# Side-chain changes in a minibinder against a Chloroflexota glycosyltransferase-like protein

The target was a glycosyltransferase subfamily 4-like N-terminal domain-containing protein from Chloroflexota, possibly just one domain of it: MRIGLEVTAAVRQSGGIGRYVREMVHALADVDQTNQYSLFYASKYKAARGILDLPDNFHIRHLPLNDIWLARIWQRIRLPVPVEFITGAVDIYHSPDFTLPPTLQGVPTLLTVHDLSFLRDPESASPGLRGYLEIAVKRSVRLATHVLADSQSTKDDLIELYSTPQNKITVLYPGYHLISVLS

The starting binder had 69 residues: MKTKEEEIEEIVTALANKDFAKALELLAEKLDALEDDDDDEAIEEFLKEVSELRSKFGIDTDEEIYKIS

The target's site included a hydrophobic stretch from Trp69 to Phe85, a loop from Pro101 to Gln105, and several arginines. All structures and effects on binding described here came from computation, with no experimental measurement.

## Ala16Lys, Phe20Tyr and Glu63Asp

Against the starting design, this variant's predicted hold on the target was firmer. Tyr20 kept the phenylalanine's contacts with target Val81, Pro82 and Phe85. Position 16 stayed off the interface, and the shorter Asp63 lost a salt bridge to target Arg142. These contacts did not explain the gain, but the variant became the current lead.

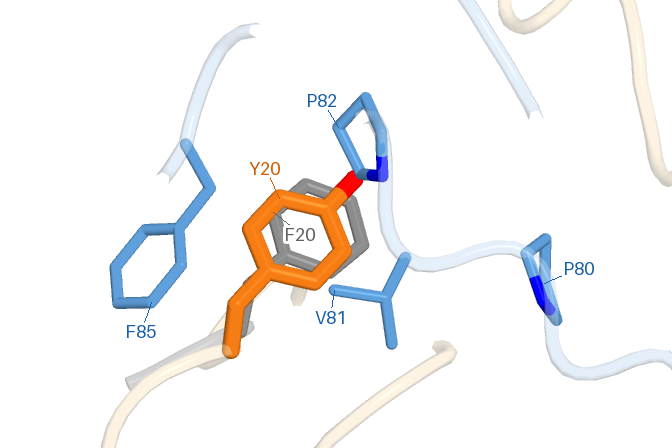
Phe20Tyr beside target Pro80, Val81, Pro82 and Phe85, with the old side chain gray, the new one orange and the target's residues blue. These views use one predicted model apiece and draw its polar contacts as dashes; the text goes by what most predictions agree on, which may be fewer bonds.

## Leu31His and Glu64Pro

Introducing this pair gave a steep decline in predicted binding. Leu31 had rested against target Trp69 and Ile73, whereas the more polar histidine left Ile73 for Lys44 and Asn66. Proline may also have distorted helix 4, where binder Asp62 lost its salt bridge to target Arg142.

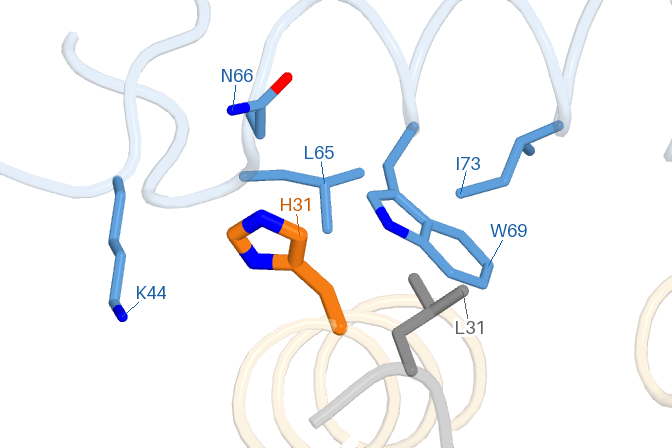
Leu31His with target Lys44, Leu65, Asn66, Trp69 and Ile73.

## Leu31Val and Leu34Gly

With these changes, modelled binding went down. The shorter Val31 reached target Trp69 but no longer Ile73. Position 34 had no lasting target contact either way, though glycine could have destabilized helix 2.

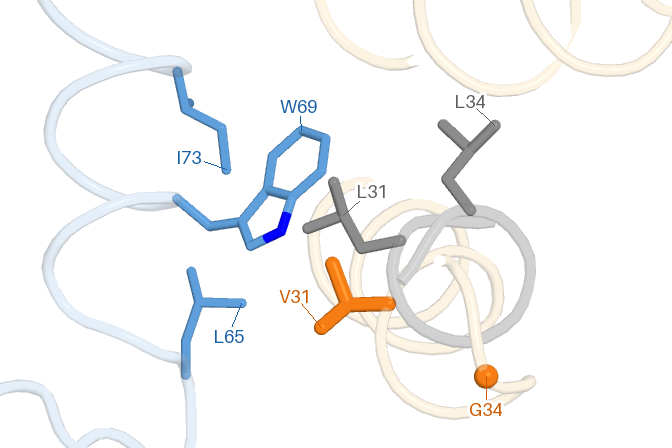
Leu31Val and Leu34Gly near target Leu65, Trp69 and Ile73.

## Tyr20Leu and Leu27Phe

Following these changes, predicted binding was greatly reduced. Leu20 retained target Val81 and Phe85 but lost Pro82, perhaps because an aromatic ring lies better against proline. Phe27 added target Ile77 and Leu79 to its Ile73 contact, although its bulk may have caused crowding.

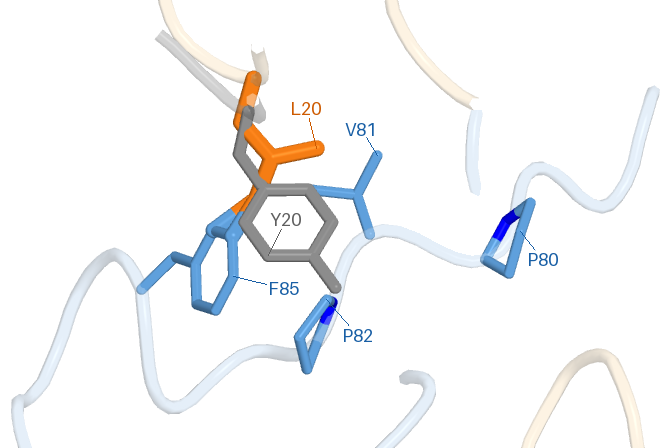
Tyr20Leu beside target Pro80, Val81, Pro82 and Phe85.

## Glu44Gly and Ser51Asn

This pair produced weaker computed binding. Gly44 gave up a salt bridge to target Arg76, and Asn51 only grazed target Ile77, where serine had fitted. Either loss, or glycine's flexibility within helix 3, could have been responsible.

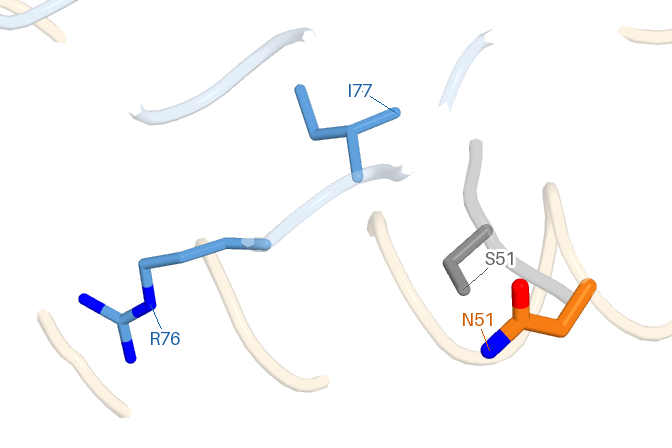
Ser51Asn near target Arg76 and Ile77.

## Ser51Asp, Tyr66Gln and Ile68Asn

Here the three changes lowered predicted binding sharply, and the binder could not be placed reliably. In the current lead, Tyr66 and Ile68 lay along the target's Pro101 to Gln105 loop, combining hydrophobic contact with backbone hydrogen bonds. Polar replacements probably suited that surface poorly, as might a charged Asp51 beside target Ile77.

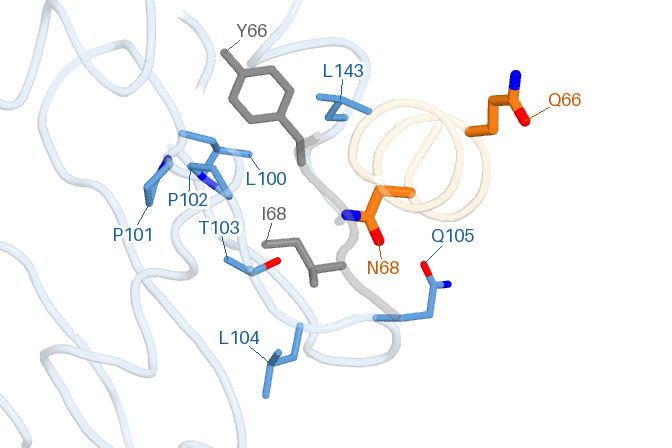
Tyr66Gln and Ile68Asn, overlaid on the earlier pose, with target Leu100 through Gln105 and Leu143.

## Lys16Ala, Tyr20Phe and Glu44Asp

Judged against the current lead, this variant's modelled grip was looser. Position 16 remained off the interface, Phe20 touched the same residues as tyrosine, and Asp44 preserved the salt bridge to target Arg76. The contacts offered no explanation.

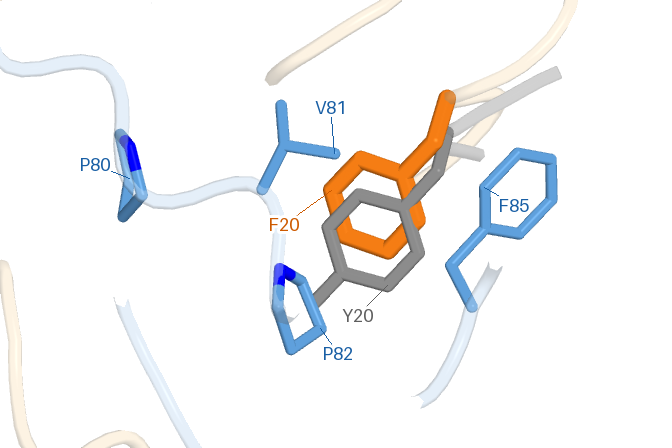
Tyr20Phe beside target Pro80, Val81, Pro82 and Phe85.

## Asp60Leu, Tyr66Lys and Ile68Leu

These changes brought a large decline in predicted binding. Tyr66 had hydrogen-bonded to target Arg139 and the backbones of Trp74 and Thr103, but lysine merely brushed Leu143, perhaps repelled by nearby arginines. Leu68 lost isoleucine's place against target Pro80, Pro82, Pro102 and Leu104. Position 60 stayed peripheral.

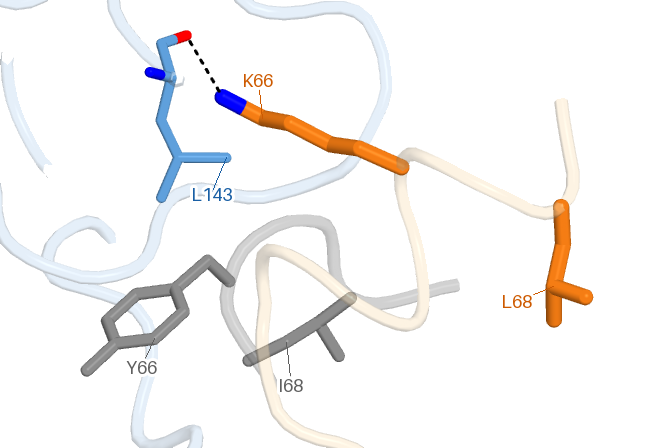
Tyr66Lys and Ile68Leu near target Leu143, with the old binder superimposed on the new pose.

## Leu24Tyr and Ile68Ala

When these were applied, computed binding went far down. Leu24 had sat against target Val81 and Phe85, while the larger tyrosine met Trp69, Ile73 and Leu79. Binder Tyr20 also lost its usual partners, suggesting that the binder had shifted, and Ala68 made no lasting contact.

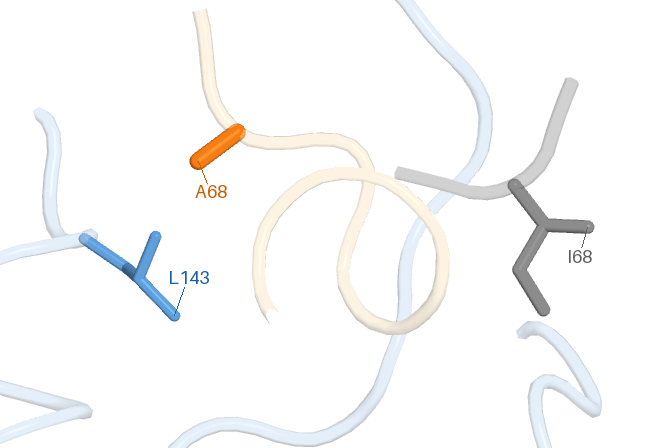
Ile68Ala near target Leu143, with the old binder superimposed on the new pose.

## Leu15Ala and Asp62Met

After these changes, predicted binding was much reduced. Ala15 still touched target Leu79. Uncharged Met62, however, traded salt bridges with target Arg78 and Arg142 for contact with Pro80 and Pro102, and binder Tyr66 lost its hydrogen bond to target Trp74. The missing charge seemed the likelier cause.

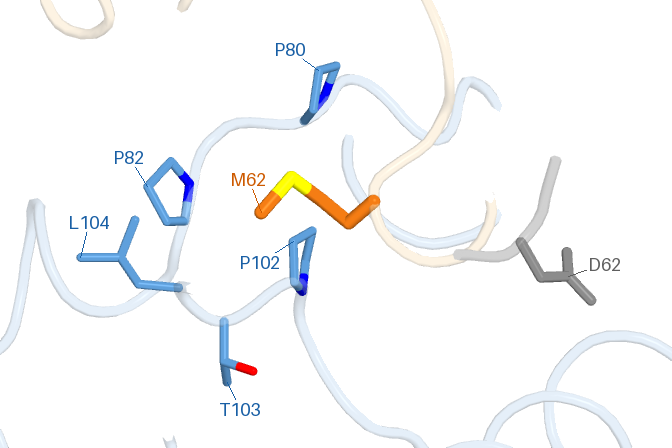
Asp62Met with target Pro80, Pro82, Pro102, Thr103 and Leu104, the old binder overlaid on the new pose.

## Leu47Gln and Asp63His

This pair left modelled binding essentially unaltered, and was not carried forward. Gln47 lost target Arg72 but kept Ile77, plausibly through its methylene groups. Position 63 hardly touched the target as either residue.

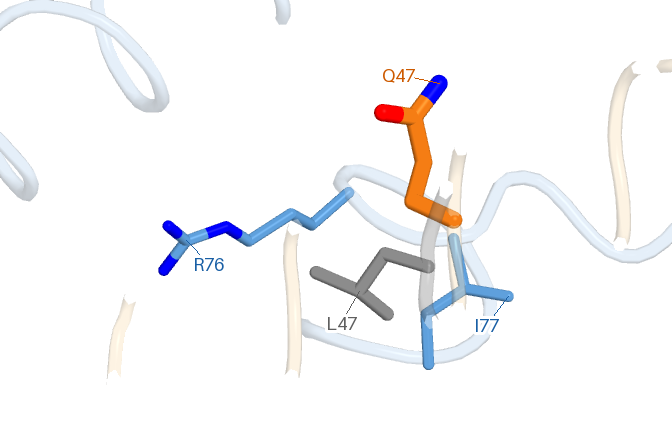
Leu47Gln near target Arg76 and Ile77, with the old binder superimposed on the new pose.

## Ala21Asp and Asp62Gln

Here predicted binding fell heavily, with no dependable model of the complex. Ala21 had lain against target Phe85, an unwelcoming neighbor for a carboxylate. Neutral Gln62 could not have reproduced aspartate's salt bridges to target Arg78 and Arg142. Both changes may have contributed.

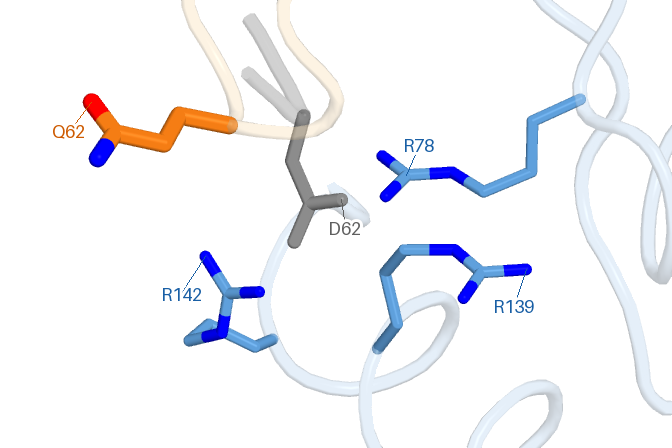
Asp62Gln with target Arg78, Arg139 and Arg142.

## Leu15Val and Asp32Asn

Compared with the current lead, this variant's predicted hold was firmer. Val15 kept target Leu79 and added Pro80. Asp32 had lacked a steady partner, whereas Asn32 met target Lys44 and hydrogen-bonded to the Pro64 backbone, something an amide can do as a donor. Binder Asp36 also gained a salt bridge to target Lys44. The variant became the current lead, possibly helped by this wider footprint.

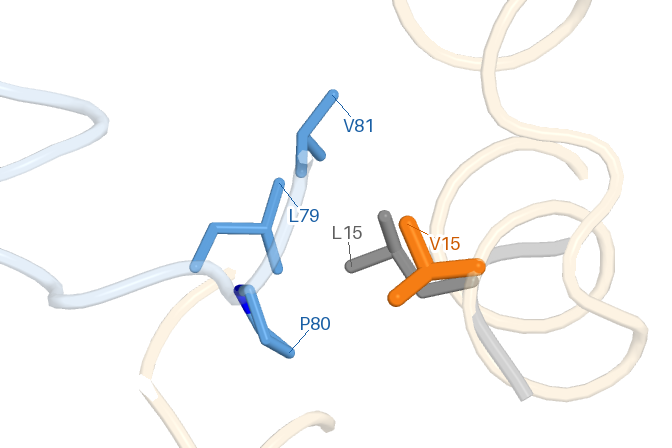
Leu15Val beside target Leu79, Pro80 and Val81.

## Tyr66Lys and Ile68Leu

Introducing this pair, now without Asp60Leu, gave a decline in computed binding. Neither new residue held on to the target, so the tail's hydrophobic contacts and its backbone pairing with target Thr103 and Gln105 disappeared.

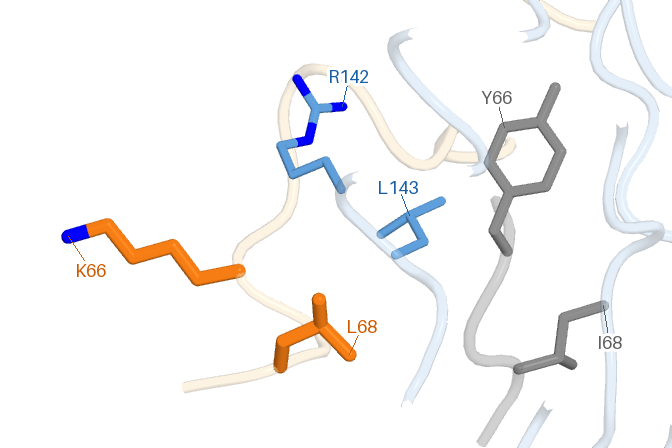
Tyr66Lys and Ile68Leu near target Arg142 and Leu143, with the old binder superimposed on the new pose.

## Glu35Asp, Glu64Ile and Ile68Arg

With these changes, predicted binding stayed about flat, and the current lead was retained. Arg68 lost all of isoleucine's contacts, and binder Tyr66 lost some of its own. Meanwhile, Asp35 formed a salt bridge with target Lys44 and Ile64 met target Gln105. Those gains may have compensated, or Ile68 mattered less than its contacts implied.

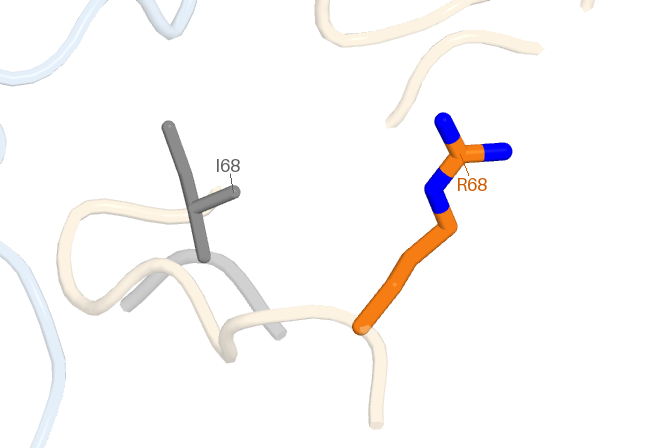
Ile68Arg, with the old binder superimposed on the new pose and no target residue near enough to draw.

## Asp36Glu and Val50Lys

Following these changes, modelled binding was drastically reduced and the binder's placement became uncertain. Val50 had nestled against target Ile77 and Leu79, where a long, charged lysine probably fitted badly. Asp36Glu kept its charge, though the extra length could have disturbed the salt bridge to target Lys44.

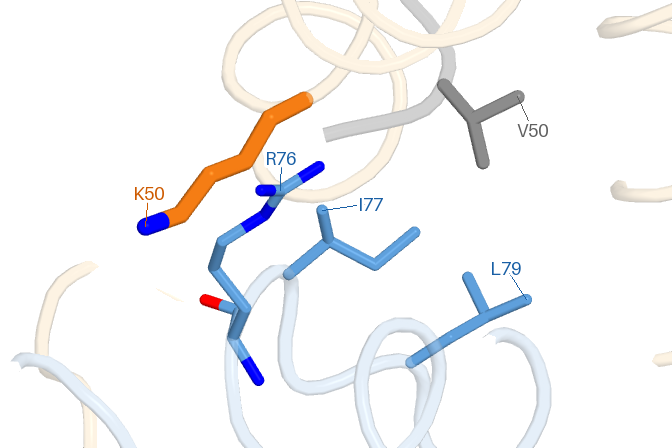
Val50Lys, overlaid on the earlier pose, with target Arg76, Ile77 and Leu79.

## Glu44Thr and Asp60Leu

This pair produced tighter predicted binding. Thr44 surrendered salt bridges to target Arg72 and Arg76, and Leu60 only skimmed target Arg78, to which aspartate had made a backbone hydrogen bond. The contacts did not account for the gain, but they suggested that the salt bridges at position 44 were dispensable. Both changes were kept.

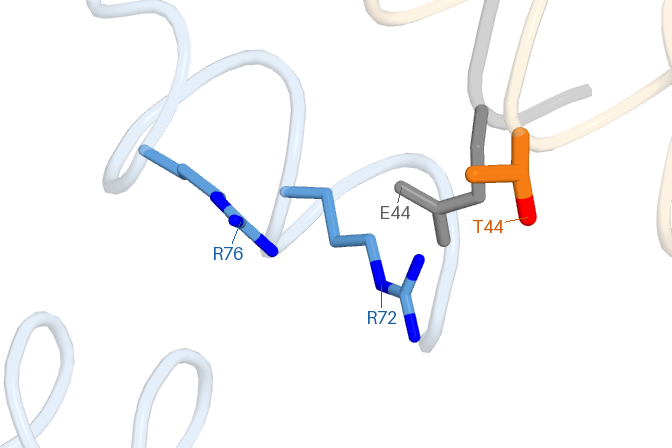
Glu44Thr near target Arg72 and Arg76.

## The resulting design

That last variant was the best overall, with a confidently modelled interface and far better predicted binding than the start. It carried Leu15Val, Ala16Lys, Phe20Tyr, Asp32Asn, Glu44Thr, Asp60Leu and Glu63Asp.

Its sequence was: MKTKEEEIEEIVTAVKNKDYAKALELLAEKLNALEDDDDDEAITEFLKEVSELRSKFGILTDDEIYKIS

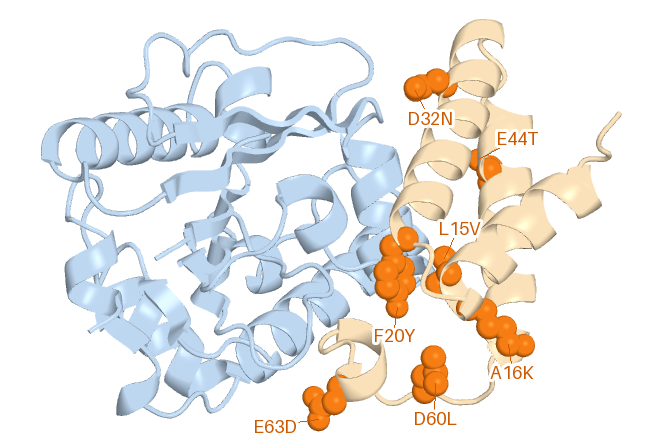
The whole final complex, with the target pale blue, the binder pale orange and side chains that differ from the start as orange spheres.

## What this target wants from a binder

Every variant combined changes, so preferences at single positions were inferences. The predictions favored hydrophobic coverage of the target's Trp69 to Phe85 stretch: an aromatic ring at binder position 20, leucines at 24, 27 and 31, and compact valines at 15 and 50.

Near the binder's C-terminus, they favored Asp62 between target Arg78 and Arg142, and Tyr66 for both its ring and its hydrogen bonds. Ile68 fitted the target's prolines, although one variant held level without it. At the edge of the site, the predictions favored a design with Asn32 and Asp36 reaching target Lys44. Positions 44, 47, 60 and 63 accepted substitutions in at least one combination.

The predictions argued against neutralizing Asp62, replacing Tyr66 with lysine or glutamine, placing charges at 21 or 50, enlarging 24 or 27, and putting glycine or proline within the helices. Extra salt bridges were no guarantee of better predicted binding, since the final design had improved while shedding some.